The target is 6-pyruvoyl tetrahydrobiopterin synthase.

Target sequence: MSVAGGVRRRARLSRLVSFSASHRLHSPSLSDEENLEVFGKCNNPNGHGHNYKVVVTVHGEIDPATGMVMNLTDLKEYMEEAIMKPLDHKNLDLDVPYFADVVSTTENVAVYIWESLQKLLPTGVLYKVKVYETDNNIVVYKGE

Starting minibinder sequence: GGAERARLEREMKDEADAVENKYFDMWFADAGKRGMIFNDNVDDMEYQRVQNRYFSKDDAIQEKIRAKYAKKLAAV

Modelled complex:
């Protein structure tokens, strides 16, 4: 029996998690002097930390059986796998292989999370990743 | 020509982003008052219902924005 080709309504759903991580802003492509000049206090070799907030927004079809864009348990589990397990209570540069060669800026954290979620989520469902490094340092990434 | 098209596309993006942020912030404030933010005990349907109160209004305005700029871009 084929699924009827009826109207498939679409909606957005946003969920949030927070994680704590330490890092250093340091580029292996720059000299020590350049690193200090570009990153300032954030280049301190002892590192520093943030309590990051991450908003993940998905956009998809409303499941007629449940009335939901996505099973919220599934979204929570995807965020646990893509964000919490790899990043929470970690040193981004030393514990996360991606950041061994990529400077752990808020922008690159957003890109990392986006790419990790894309591997788990159905194609075309991921809409936006918003990362708060602080309440005043915010990056929004939409996959561009 | 091409410069005008790029300008209109940037204007549309800026307007759409502003509306999206406004309704997100309204939802976030309301959900915060209801104790729903970072709370694993909140019923999923209630969470989505509260969020949809704001996101459905955002969606309606986004459709109007897209229609407005479709007309402007067709005239370029």
């Amino acid at each position: 029996m084929s699924v009827a080709g009826g109207v498939r309504r679409r909606a957005r759903l946003s969920r949030l998690v927070s994680f704590s991580a330490s890092h250093r802003l340091h580029s292996p492509s720059l000299s020590d002097e350049e690193n200090l000049e570009v990153f300032g206090k954030c280049n301190n070799p002892n590192g520093h930390g943030h309590n990051y907030k991450v908003v993940v927004t998905v956009h998809g079809e409303i499941d007629p059986a449940t009335g939901m864009v996505m099973n919220l348990t599934d979204l929570k589990e995807y965020m646990e796998e893509a964000i919490m397990k790899p990043l929470d209570h970690k040193n981004l540069d030393l514990d996360v292989p991606y950041f061994a060669d990529v400077v752990s800026t808020t922008e690159n954290v957003a890109v990392y999370i986006w790419e990790s979620l894309q591997k788990l989520l159905p194609t075309g469902v991921l809409y936006k990743v918003k990362v708060y490094e602080t309440d005043n340092n915010i990056v929004v990434y939409k996959g561009e | 020509g091409g410069a005008e098209r790029a300008r209109l596309e940037r204007e549309m993006k800026d307007e759409a982003d502003a509306v999206e942020n406004k309704y997100f912030d309204m939802w976030f404030a309301d959900a915060g008052k209801r104790g729903m933010i970072f709370n694993d005990n909140v019923d999923d349907m209630e969470y989505q219902r509260v969020q949809n109160r704001y996101f459905s209004k955002d969606d309606a305005i986004q459709e109007k924005i897209r229609a407005k700029y479709a007309k402007k871009l067709a005239a370029v």

All structures and binding changes here are computed predictions, not measurements.

Round 1 gives the binder isoleucine in place of Asp40, a loop residue grazing target Lys76, and tyrosine in place of Asp58, which salt-bridges target Arg12 from helix 2. Relative to the starting design, the pair makes the predicted interaction far weaker. No reliable pose emerges, perhaps because two acids facing basic residues are gone. The start remains the incumbent.

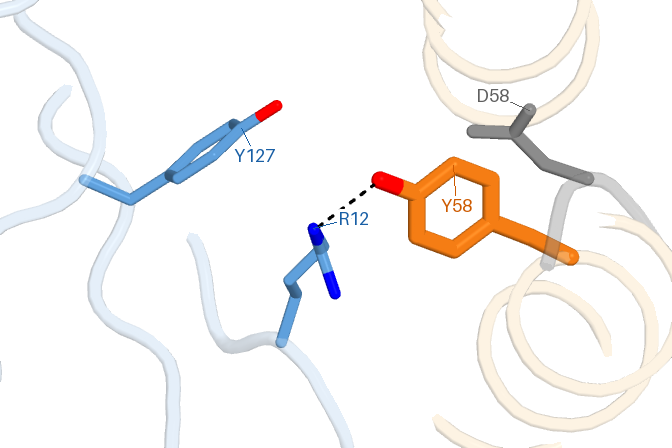
Tyrosine (orange) in place of Asp58 (gray), with target Arg12 and Tyr127 (blue). Only one of the repeated predictions is pictured each time, with dashes for its possible hydrogen bonds; the text counts only contacts that most of the models share.

Round 2 puts tyrosine in place of Phe28, on helix 1 against target Leu16, and leucine in place of Phe55, on helix 2 against target Arg12 and Ser14. The computed verdict is detrimental. Tyr28 keeps its contact, but Leu55 loses target Ser14, suggesting that a ring covers this strand better.

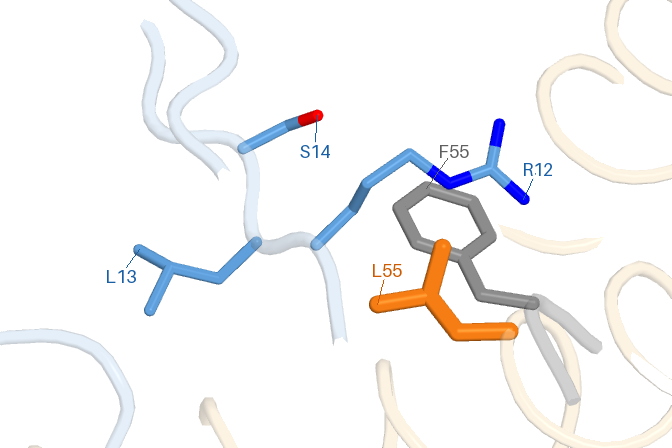
Leucine in place of Phe55, with target Arg12, Leu13 and Ser14.

Round 3 tries arginine in place of Glu20, which contacts target Tyr127 and salt-bridges Arg12, Lys128 and Lys142, and histidine in place of Asp58, another partner of that arginine. With both present, predicted binding is far weaker than the incumbent's. The pose is uncertain; charge repulsion is a plausible cause.

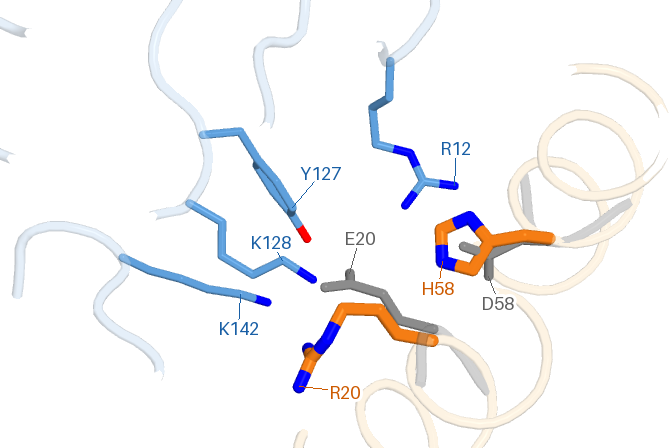
Arginine in place of Glu20 and histidine in place of Asp58, overlaid on the incumbent's pose, with target Arg12, Lys128 and Lys142.

Round 4 brings glutamate in place of Phe24, which rests on target Val55; asparagine in place of Asp25, which has no steady partner; and tyrosine in place of Phe55, against target Arg12 and Ser14. Predicted affinity rises, and all three carry forward. Glu24 salt-bridges target Lys128 and Lys130, Asn25 brushes target Lys130 and Tyr132, and Tyr55 adds hydrogen bonds to target Ser14 and, through its own backbone, Arg12. Binder Phe28 now reaches target Val55, while binder Trp27 leaves target Leu16. Better polar matching probably helps, though no edit is isolated.

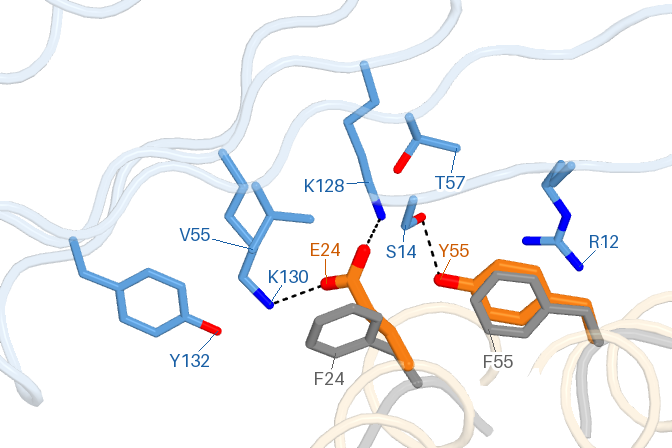
Glutamate in place of Phe24 and tyrosine in place of Phe55, with target Arg12, Ser14, Lys128 and Lys130.

Round 5 sets aspartate in place of Asn21, hydrogen-bonded to target Lys130, and phenylalanine in place of Gln48, which touches target Leu13 and Met68 and bonds to the Val69 and Met70 backbone. Relative to the incumbent, these make the modelled interaction neither stronger nor weaker, and neither is kept. Asp21 salt-bridges the lysine, while Phe48 meets target Ala11 and Met68. Lost backbone bonds may offset the new charge pair.

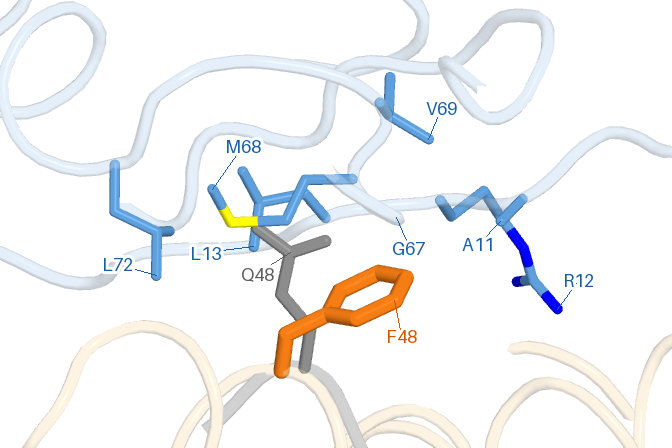
Phenylalanine in place of Gln48, with target Ala11, Leu13 and Met68.

Round 6 tests histidine in place of Asp40 and glutamine in place of Asp59, salt-bridged to target Lys76 and Arg12 respectively, plus alanine in place of Tyr47, which lies against target Leu13 and Leu72 and bonds to the Ser14 backbone. The computed verdict is strongly detrimental. No dependable pose remains; losing the ring, the acids or both could be responsible.

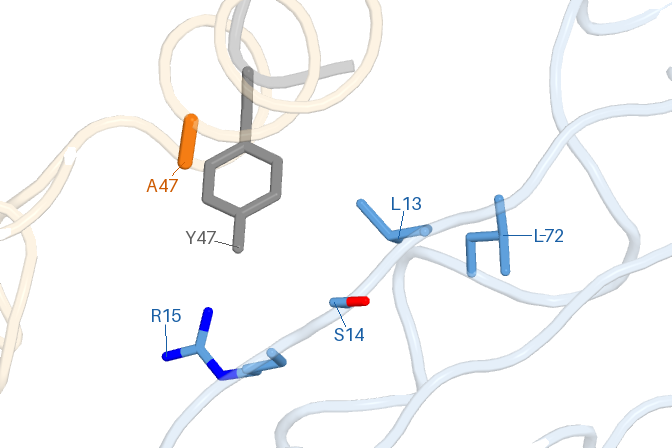
Alanine in place of Tyr47, with target Leu13, Ser14 and Leu72.

Round 7 puts valine in place of Ala18, which lacks steady contacts, and lysine in place of Phe28, which covers target Ser14, Leu16 and Val55. With these edits, predicted binding is much weaker than the incumbent's. Val18 stays unengaged, and Lys28 only hydrogen-bonds to target Tyr132, probably a poor trade for hydrophobic packing.

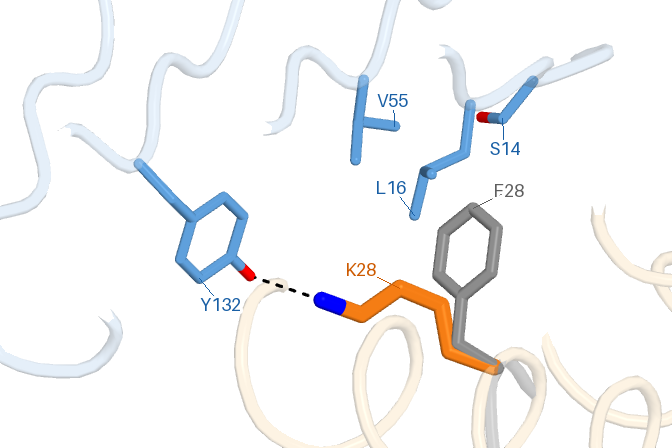
Lysine in place of Phe28, with target Leu16, Val55 and Tyr132.

Round 8 modifies the binder's loop with tryptophan in place of Met36, which has no steady partner, and leucine in place of Phe38, which touches target Leu16. Predicted affinity rises, and both edits join the incumbent. Neither new residue holds a contact, so direct interactions do not explain the gain. The effect may be indirect: binder Asn25 now bonds to target Tyr132, and binder Phe28 reaches target Arg15.

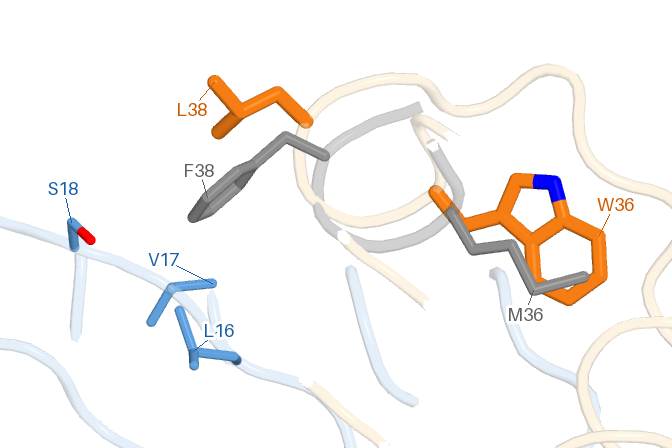
Tryptophan in place of Met36 and leucine in place of Phe38, with target Leu16, Val17 and Ser18.

Round 9 tries isoleucine in place of Val42, a loop residue skimming target Leu72, and isoleucine in place of Tyr55, bonded to target Arg12 and Ser14. Relative to the incumbent, the pair makes the predicted interaction far weaker. Ile42 settles against the leucine; Ile55 still touches the arginine but loses both hydrogen bonds, again suggesting a preference for a ring.

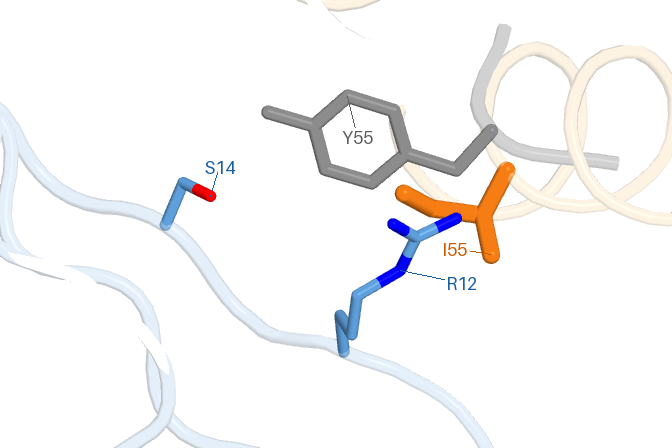
Isoleucine in place of Tyr55, with target Arg12 and Ser14.

Round 10 brings threonine in place of Asp17, grazing target Lys142; aspartate in place of Glu24, bridging target Lys128 and Lys130; and glycine in place of Asp44, touching target Met68 and Leu72 and bonded to the latter's backbone. The modelled verdict is detrimental. Thr17 disengages, Gly44 keeps only faint contact, and Asp24 pairs with target Lys128 alone, probably too short to span both lysines.

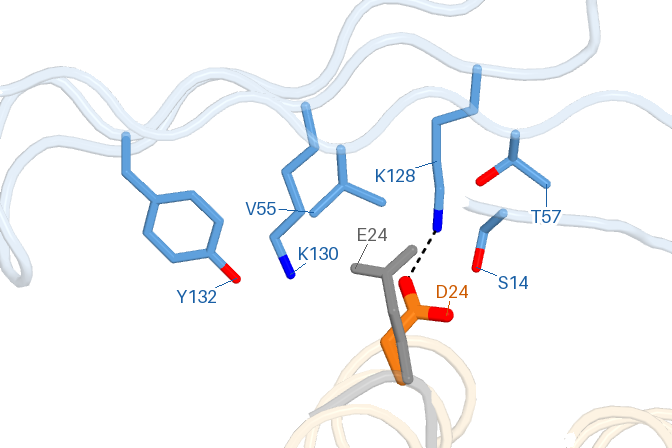
Aspartate in place of Glu24, with target Lys128 and Lys130.

Round 11 sets glutamine in place of Glu24, paired with those lysines; asparagine in place of Met45, brushing target Thr66 and Met68; and phenylalanine in place of Asp58, paired with target Arg12. With all three, predicted binding is far weaker than the incumbent's. Gln24 hydrogen-bonds to target Ser14, Thr57 and Lys128, Asn45 stays marginal, and Phe58 leans on the arginine. Neutral contacts seem poor substitutes for salt bridges here.

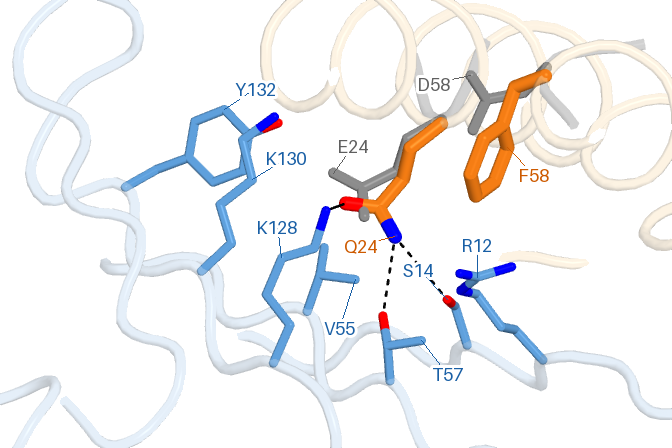
Glutamine in place of Glu24 and phenylalanine in place of Asp58, with target Arg12, Lys128 and Lys130.

Round 12 tests aspartate in place of Asn25, bonded to target Tyr132; leucine in place of Ile37, skimming target Leu16; and phenylalanine in place of Tyr55, bonded to target Arg12 and Ser14. Predicted affinity falls. Asp25 switches to a salt bridge with target Lys130, Leu37 stays peripheral, and Phe55 touches the serine without bonding to it. The lost hydrogen bonds may outweigh the added charge pair.

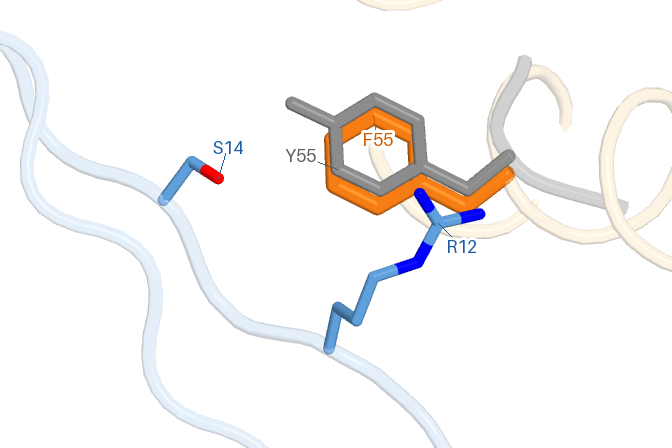
Phenylalanine in place of Tyr55, with target Arg12 and Ser14.

Round 13 puts aspartate in place of Asn21, hydrogen-bonded to target Lys130, and phenylalanine in place of Trp27, grazing target Ser14. Relative to the incumbent, these make the predicted interaction stronger, and both are kept. Asp21 salt-bridges the lysine, this time with binder Gln48 intact, while Phe27 has no steady contact. The charge pair is the likelier contributor, though it is never tested alone.

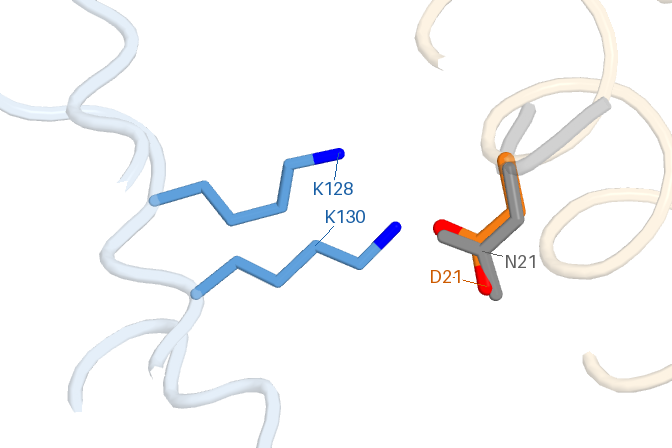
Aspartate in place of Asn21, with target Lys128 and Lys130.

Round 14 tries tryptophan in place of Gln48 and arginine in place of Gln51. Both glutamines touch target Leu13, and they bond to the target backbone at Met70 and Ser14 respectively. The computed verdict is severely detrimental. The binder cannot be placed with confidence; bulkier side chains may not fit so close to the backbone.

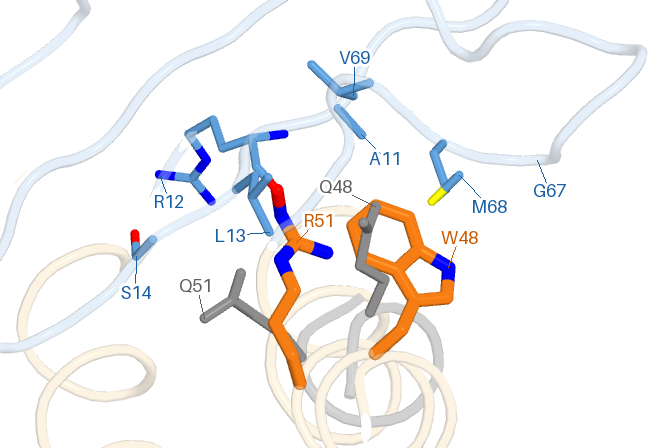
Tryptophan in place of Gln48 and arginine in place of Gln51, with target Leu13, Ser14 and Met68.

Round 15 brings alanine in place of Asp44, bonded to the backbone of target Leu72, and arginine in place of Met45, resting on target Met68. With both present, predicted binding is about the same, and the incumbent stays. Ala44 makes only glancing contact and Arg45 nothing steady, suggesting that these positions contribute little.

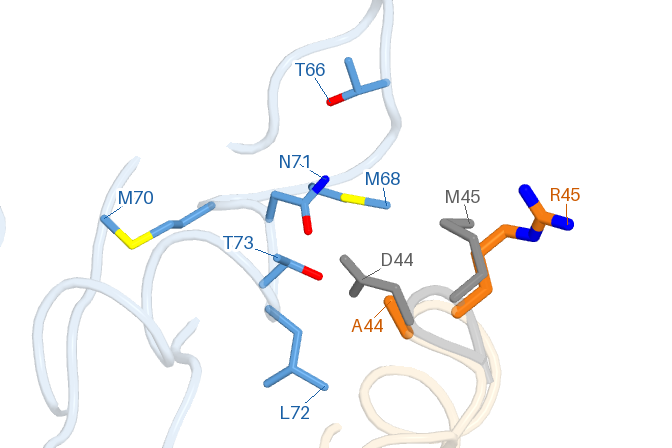
Alanine in place of Asp44 and arginine in place of Met45, with target Met68 and Leu72.

Round 16 sets tyrosine in place of Gln48, which engages target Leu13, Met68 and Met70, and tryptophan in place of Asp58, salt-bridged to target Arg12. Modelled affinity falls. Tyr48 keeps target Met68 and bonds to the Val69 backbone instead, Trp58 lies against the arginine, and binder Asn25 loses its hydrogen bonds. Aromatic packing apparently fails to repay the polar losses.

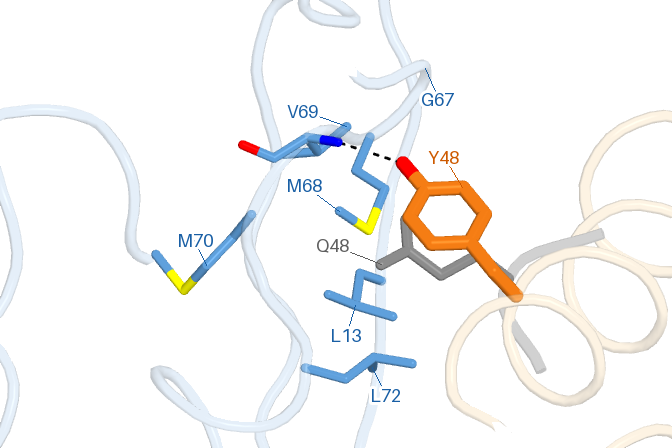
Tyrosine in place of Gln48, with target Met68, Val69 and Met70.

Round 17 tests isoleucine in place of Met45, against target Met68, and isoleucine in place of Tyr47, which engages target Leu13, Leu72 and the Ser14 backbone. Relative to the incumbent, the pair makes the predicted interaction far weaker. Ile45 keeps its contact, but Ile47 holds none, and binder Asp40 loses salt bridges to target Arg15 and Lys76. Given the earlier tolerance at position 45, the missing tyrosine is the likelier cause.

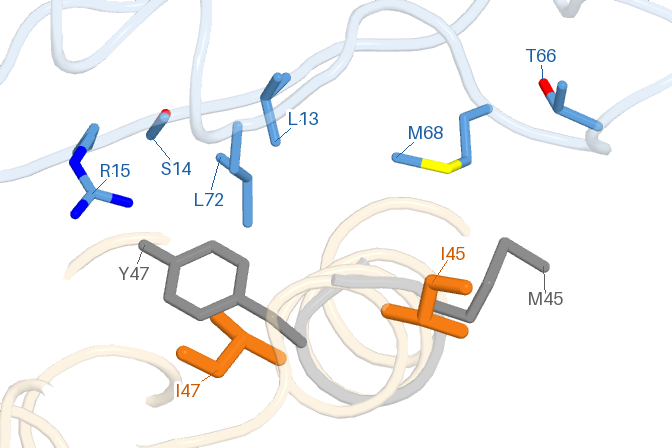
Isoleucine in place of both Met45 and Tyr47, with target Leu13, Met68 and Leu72.

The best design comes from round 13, retains the edits of rounds 4 and 8, and is predicted to bind far better than the start.

Final sequence: GGAERARLEREMKDEADAVEDKYENMFFADAGKRGWILNDNVDDMEYQRVQNRYYSKDDAIQEKIRAKYAKKLAAV

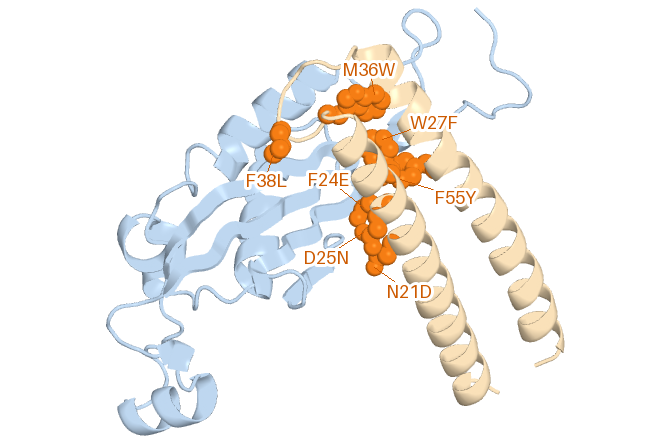
The final complex, with the target pale blue, the binder pale orange and side chains that differ from the start as orange spheres.

The predictions favor acids facing this target's basic residues: binder Asp17, Glu20, Asp21 and Glu24 toward target Lys128, Lys130 and Lys142; binder Asp58 and Asp59 toward target Arg12; and binder Asp40 toward target Arg15 and Lys76. Along the target strand from Arg12 to Leu16, they favor aromatic binder residues, with Phe28 supplying packing and Tyr47 and Tyr55 adding hydrogen bonds. Neutral amides appear to suit binder positions 48 and 51, which bond to the target backbone, and 25, which bonds to target Tyr132. Binder positions 44 and 45 look tolerant. Although every edit is tested in combination, the predictions argue against neutralizing or reversing the charge-paired acids, shortening Glu24, replacing the strand-facing rings with aliphatic or charged side chains, and enlarging both glutamines together.